Interviewer: The target is immunity protein 53 of a polymorphic toxin system from Actinomycetes, possibly just one domain of it: MELNVWVDGWQMQCCGEPFSVGSDVSWTLRWEPDWEWLSVLLGDQGAASMDAAEDHHEDVPEGTPETVGTVRSITAVHCRYAPSGAPRELVPVPGSGVLTPLSKADGWTKDRDELRFVGYLVRIATDAQPPDPARPALG

The starting design is an 84-residue minibinder: MKKILKIPKEIKEELKGLKDFDEKIPVIAPFKLDGKYYRVVFFPDKIEDFRAEEIESVEDENKIEATVINVKGRPRIILFPNKN

Modelled complex:
Amino acid sequence: MELNVWVDGWQMQCCGEPFSVGSDVSWTLRWEPDWEWLSVLLGDQGAASMDAAEDHHEDVPEGTPETVGTVRSITAVHCRYAPSGAPRELVPVPGSGVLTPLSKADGWTKDRDELRFVGYLVRIATDAQPPDPARPALG
Amino acid sequence: MKKILKIPKEIKEELKGLKDFDEKIPVIAPFKLDGKYYRVVFFPDKIEDFRAEEIESVEDENKIEATVINVKGRPRIILFPNKN
Repeated sequence: MELNVWVDGWQMQCCGEPFSVGSDVSWTLRWEPDWEWLSVLLGDQGAASMDAAEDHHEDVPEGTPETVGTVRSITAVHCRYAPSGAPRELVPVPGSGVLTPLSKADGWTKDRDELRFVGYLVRIATDAQPPDPARPALG
Repeated sequence: MKKILKIPKEIKEELKGLKDFDEKIPVIAPFKLDGKYYRVVFFPDKIEDFRAEEIESVEDENKIEATVINVKGRPRIILFPNKN
């Protein structure tokens, strides 16, 4: 099956290993991604299409098994920032996400004028079966 | 060659006062070292473990645009005055 996975730019920059289209990856996945955050970047329908988020910072239960997959596509996401109302604070502008296909990801994708890099959308092929709370497997 | 990063005390103090701040989550910010600019990833509680990538320039040399990640993993930018 194929999964749509969000990969935070900051987690790559901190602690992630670079990857390319065609690479195998072994990731700890959070199967309930932050859909509110993803909706800012991708809109409601784009966020709803996301299956998981990759996590290097223990935002998943300890002992969560890694998911092995092969990278099918990489898309960089940039967005604009604007004042939040707090002093000297800028936050992402809803609906300002811009998607750019890439062949590899190292976490250091450059900003583009007013567009700031925030992360990657990665499609992976895997044999893993995600938990699905909308389709009860155990009742 | 190893670079030495000194984060201004004012910036460290302001980061600790931010809403939804976690000192174990990294901050990404540009800094000037030896005449060159770097995009630096550092942990507020472990500055010595920073990582850096050289960059060509910054948009405004009078400001430091720090990307600060909140406790939910969502980025924001905090603008600091750059007096160096």

What is the site like?

Designer: The target offers aromatic surfaces at Trp10, Trp37 and Trp108, backbone for pairing at Arg88 and Leu90, and charges including Asp34, Glu36, Glu89 and Arg116. All structures and binding effects here are computed, not measured.

Interviewer: What happens with tyrosine in place of the binder's Lys24 and Glu53, aspartate in place of Glu65 and phenylalanine in place of Arg76?

Designer: This variant is predicted to impair binding greatly. Originally Glu53 touches target Trp108, while Glu65 and Arg76 form salt bridges with target Arg116 and Glu89. Phenylalanine cannot keep such a bridge, but with no reliable pose, the cause stays open.

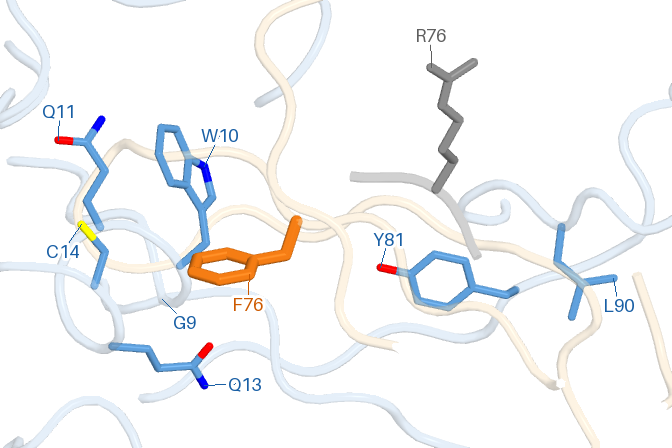
Phenylalanine (orange) in place of Arg76 (gray), overlaid on the earlier pose, with target residues including Trp10, Tyr81 and Leu90 in blue. Throughout, dashed lines are the polar contacts of just the one model drawn; the text counts only contacts that most of the models share.

Interviewer: And glutamate in place of Ile28, aspartate in place of Glu65, isoleucine in place of Arg76 and tyrosine in place of Ile78?

Designer: It comes out far behind the starting design in the prediction. Binder Arg76 and Ile78 both lie against target Glu89, so that patch may suffer, though the variant's placement is too uncertain to tell.

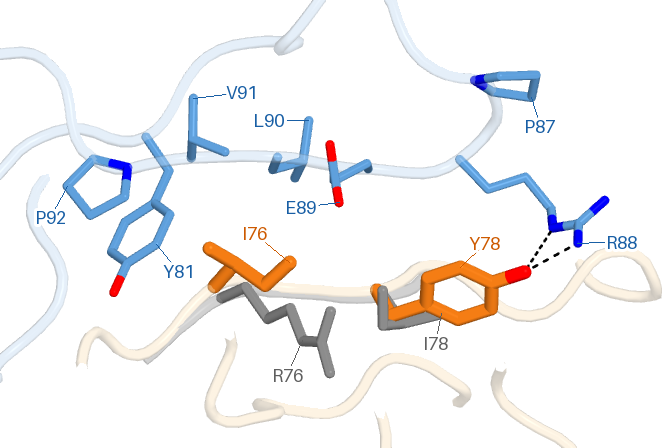
Isoleucine in place of Arg76 and tyrosine in place of Ile78, near target Arg88, Glu89 and Leu90.

Interviewer: What about leucine in place of Ile28, arginine in place of Phe43, leucine in place of Glu59 and valine in place of Ile69?

Designer: A much weaker binder is expected, with no dependable pose. Binder Phe43 normally covers target Cys14 and His57, and Ile69 meets target Trp10. Swapping a ring for a charge could hurt, but these replacements cannot be separated.

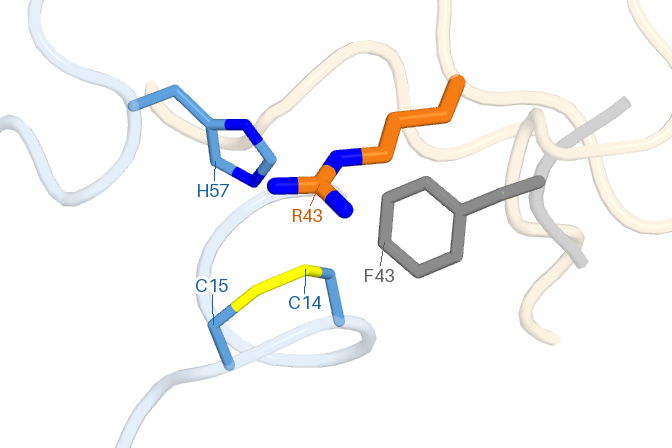
Arginine in place of Phe43, overlaid on the earlier pose beside target Cys14, Cys15 and His57.

Interviewer: Suppose we put glutamate in place of Pro26, tryptophan in place of Glu65, histidine in place of Gly73 and phenylalanine in place of Pro75?

Designer: That is predicted to destabilize the complex severely. Binder Pro26 and Pro75 originally rest on target Trp10 and Trp37, and Gly73's backbone hydrogen-bonds to Trp10. Larger residues may not fit, although no trustworthy pose shows this.

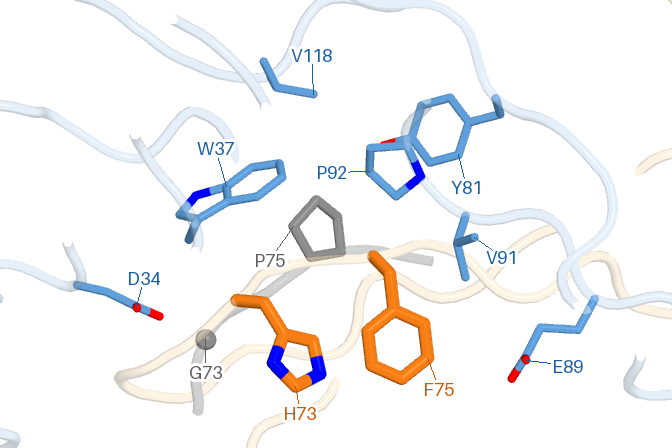
Phenylalanine in place of Pro75 and histidine in place of Gly73, overlaid on the earlier pose near target Trp37 and Pro92.

Interviewer: And just leucine in place of Ile25?

Designer: It is predicted to improve binding and becomes the best design so far. Both side chains reach from a binder loop to target Trp10. Leucine branches farther from the backbone and may fit better, but the contacts alone don't explain the gain.

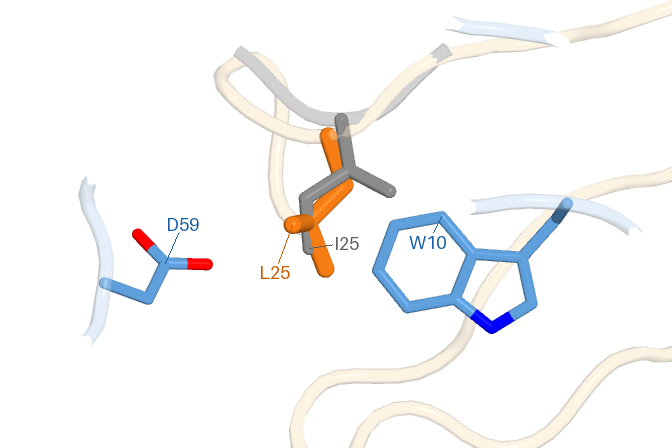
Leucine in place of Ile25, with target Trp10 and Asp59.

Interviewer: Keeping Leu25, what does phenylalanine in place of Arg76 do?

Designer: The variant falls far behind in the prediction. The salt bridge to target Glu89 disappears, and the new ring meets target Trp10 in a shifted pose, where binder Ile77 leaves target Arg116. New contacts form elsewhere, but arginine appears to help hold the binder in position.

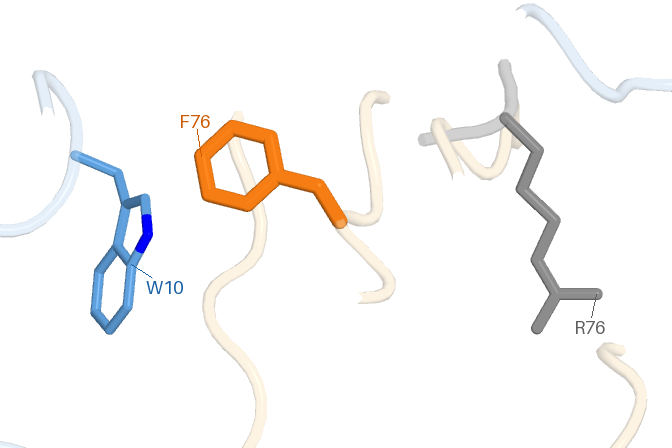
Phenylalanine in place of Arg76 near target Trp10, with the old binder overlaid on the new pose.

Interviewer: What about proline in place of Ile69?

Designer: Predicted binding is essentially unchanged, so it isn't kept. Proline still touches target Trp10, suggesting that a smaller nonpolar residue suffices, although binder Val41 loses contact with target Trp108.

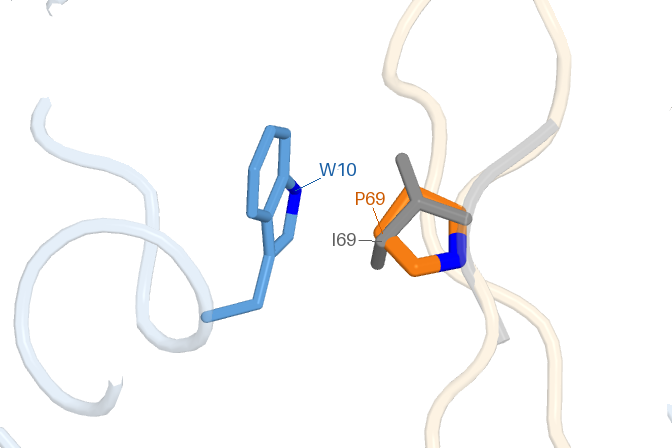
Proline in place of Ile69, beside target Trp10.

Interviewer: And glycine in place of Ile28, serine in place of Arg51, and valine in place of Ile78 and Leu79?

Designer: This is expected to be a far weaker binder, and it finds no convincing pose. In the best design so far, Ile28 touches target Trp10 and Trp108, Arg51 hydrogen-bonds to target Cys14's backbone, and Ile78 and Leu79 meet target Glu89 and Leu90. Every replacement shrinks a side chain, plausibly removing too much contact overall.

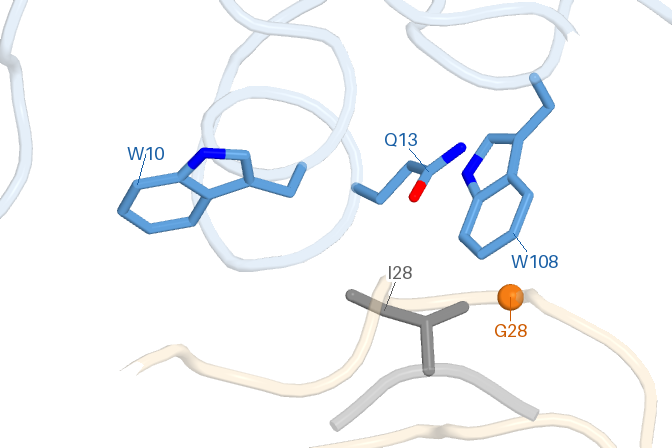
Glycine in place of Ile28, overlaid on the earlier pose with target Trp10, Gln13 and Trp108.

Interviewer: How about asparagine in place of Asp22, tyrosine in place of Pro30, proline in place of Ile69 and glutamate in place of Leu79?

Designer: Together they are predicted to stabilize the complex, and all join Leu25 in the best design so far. Binder Glu79 keeps the backbone pairing with target Arg88 and the contact with Leu90. Tyr30 grazes target Trp108, Pro69 stays on Trp10, and Asn22 has no lasting contact. Binder Pro26 and Ile28 gain target His57 and Gln13, while binder Arg74 loses packing against Glu36. No single replacement earns the credit, and Pro69 alone was neutral.

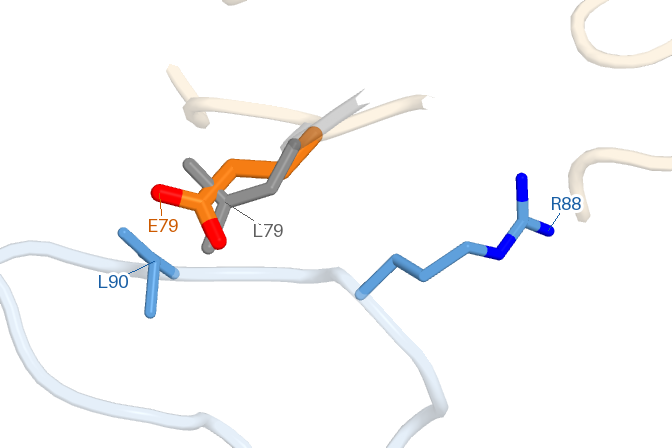
Glutamate in place of Leu79, beside target Arg88 and Leu90.

Interviewer: From there, what does lysine in place of Glu65 do?

Designer: It comes out about level in the prediction and isn't kept. The glutamate's bridge to target Arg116 gives way to one between lysine and target Asp111. Lysine sits near Arg116's like charge, but binder Glu59 now pairs with that arginine, perhaps compensating.

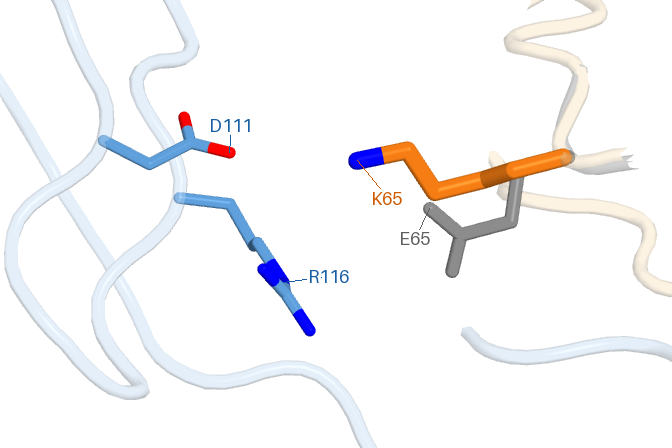
Lysine in place of Glu65, with target Asp111 and Arg116.

Interviewer: And tyrosine in place of Phe43?

Designer: Predicted binding hardly moves, so phenylalanine stays. Tyrosine keeps target Cys14 and His57 and adds a hydrogen bond to the histidine, but loses Cys15. Either ring seems adequate.

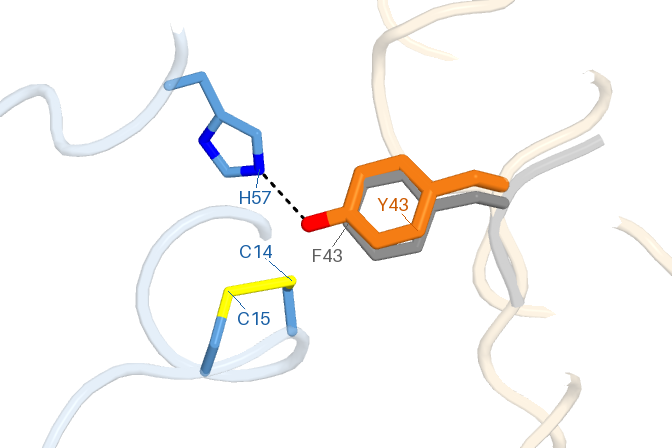
Tyrosine in place of Phe43, with target Cys14, Cys15 and His57.

Interviewer: What about valine in place of Leu18 and Pro26, tryptophan in place of Arg39 and glycine in place of Arg74?

Designer: The set is predicted to impair binding sharply. Glycine loses Arg74's salt bridges to target Asp34 and Glu36, and Val26 gives up proline's contacts with target Trp10, Cys14 and His57. Position 39 still meets target Trp108, position 18 remains uninvolved, and the pose shifts. Either loss could matter.

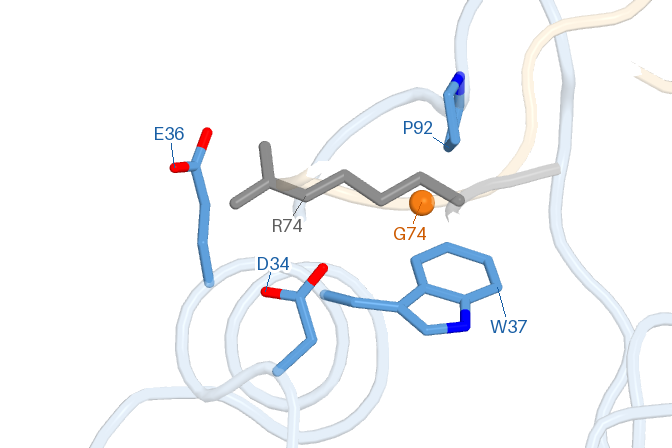
Glycine in place of Arg74, with target Asp34, Glu36, Trp37 and Pro92.

Interviewer: And valine in place of Leu25, asparagine in place of Arg51, alanine in place of Glu65 and aspartate in place of Glu79?

Designer: The prediction puts this far behind, without a credible pose. The original residues reach target Trp10, Cys14, Arg116 and Leu90, respectively. Shorter side chains may fall short, though which matters is unresolved.

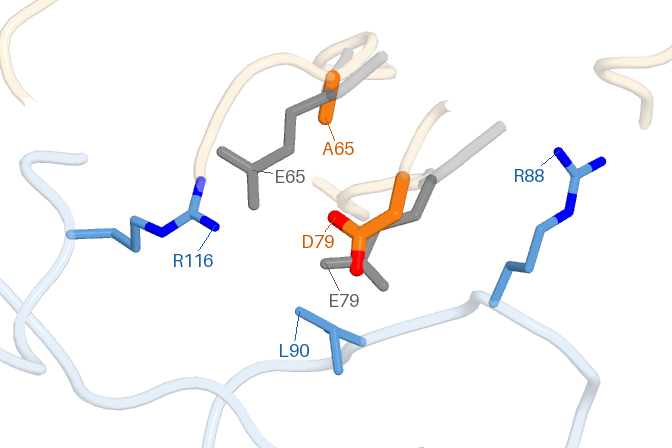
Aspartate in place of Glu79 and alanine in place of Glu65, with target Arg88, Leu90 and Arg116.

Interviewer: What about glutamine in place of Glu65?

Designer: No real change in binding is predicted, and it isn't adopted. Neutral glutamine only brushes target Arg116, whose salt bridge passes to binder Glu59.

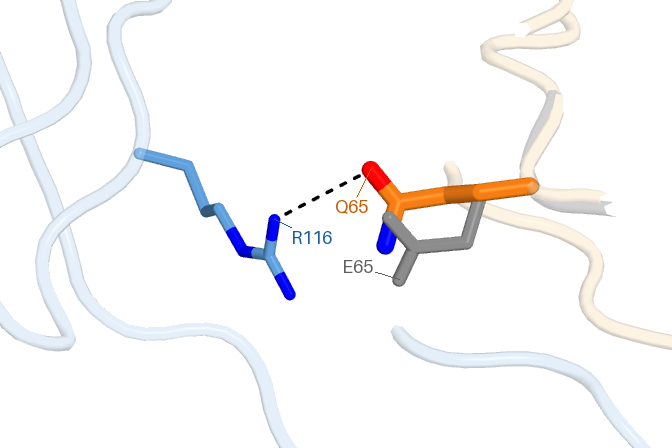
Glutamine in place of Glu65, near target Arg116.

Interviewer: And tyrosine in place of Glu65?

Designer: It is expected to bind about as well, leaving the best design so far unchanged. The ring makes little contact with target Arg116, and binder Glu59 again supplies the opposite charge.

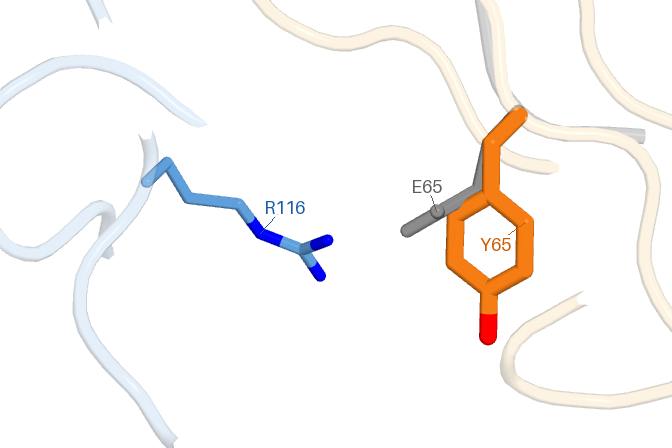
Tyrosine in place of Glu65, near target Arg116.

Interviewer: What does arginine in place of Glu65 do?

Designer: The prediction is roughly a tie, so glutamate stays. Like lysine, arginine bridges to target Asp111 while lying near Arg116, which pairs with binder Glu59. Binder Glu14 also gains packing against target Arg88.

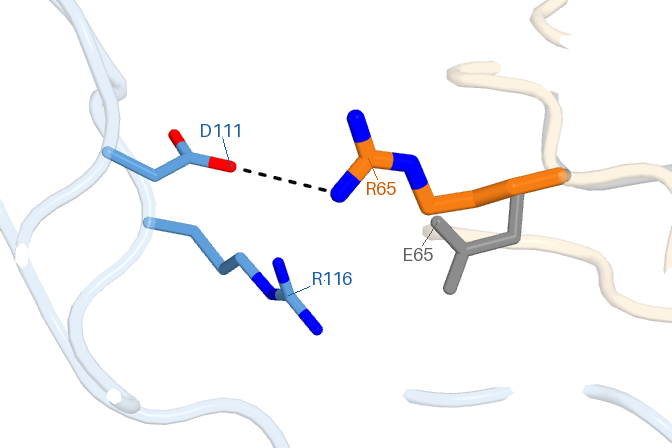
Arginine in place of Glu65, with target Asp111 and Arg116.

Interviewer: And alanine in place of Glu14?

Designer: Predicted binding stays much the same, and it isn't kept. This binder helix position loses its salt bridge to target Arg88, so that bridge appears dispensable.

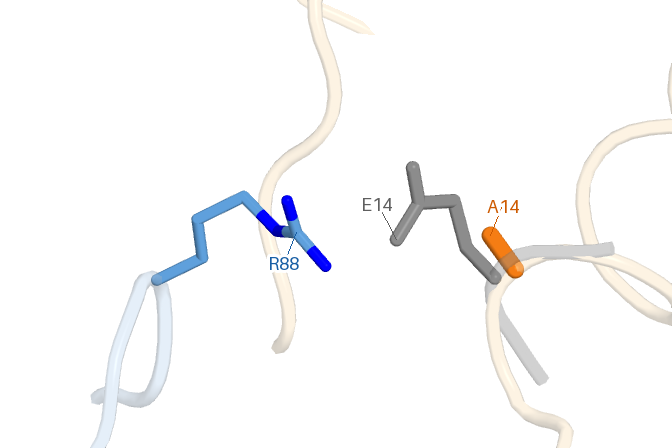
Alanine in place of Glu14, near target Arg88.

Interviewer: Which design is best overall?

Designer: The one with Asn22, Leu25, Tyr30, Pro69 and Glu79, which comes out far ahead of the start, with a confidently predicted interface: MKKILKIPKEIKEELKGLKDFNEKLPVIAYFKLDGKYYRVVFFPDKIEDFRAEEIESVEDENKIEATVPNVKGRPRIIEFPNKN

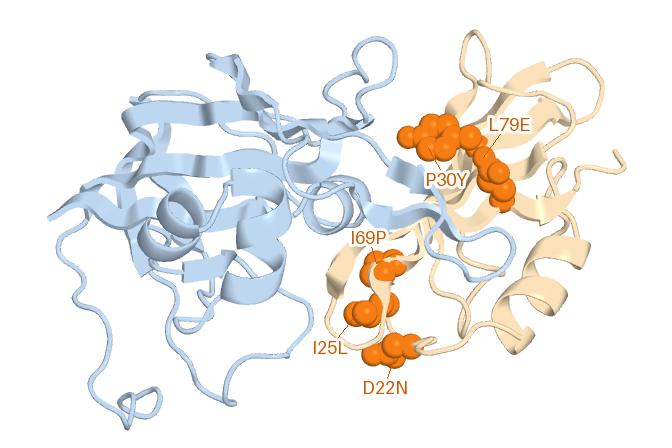
The final complex, with the target pale blue, the binder pale orange and changed side chains as orange spheres.

Interviewer: What does this target want from a binder?

Designer: The predictions favor nonpolar residues around target Trp10: leucine at binder position 25, alongside Pro26, Ile28 and proline or isoleucine at 69. They favor an aromatic ring at 43 against target Cys14 and His57, and arginine at 76 facing target Glu89. The best design also pairs the backbones of Ile77 and Glu79 with target Leu90 and Arg88, and sets Arg74 against target Asp34 and Glu36. Position 14 accepts alanine, and 65 accepts varied side chains, perhaps because Glu59 steps in.

The clearest thing to avoid is phenylalanine at 76. The predictions also disfavor shortening several interface side chains together, or altering Pro26 along with the stretch from Gly73 to Pro75, though those variants don't isolate a cause.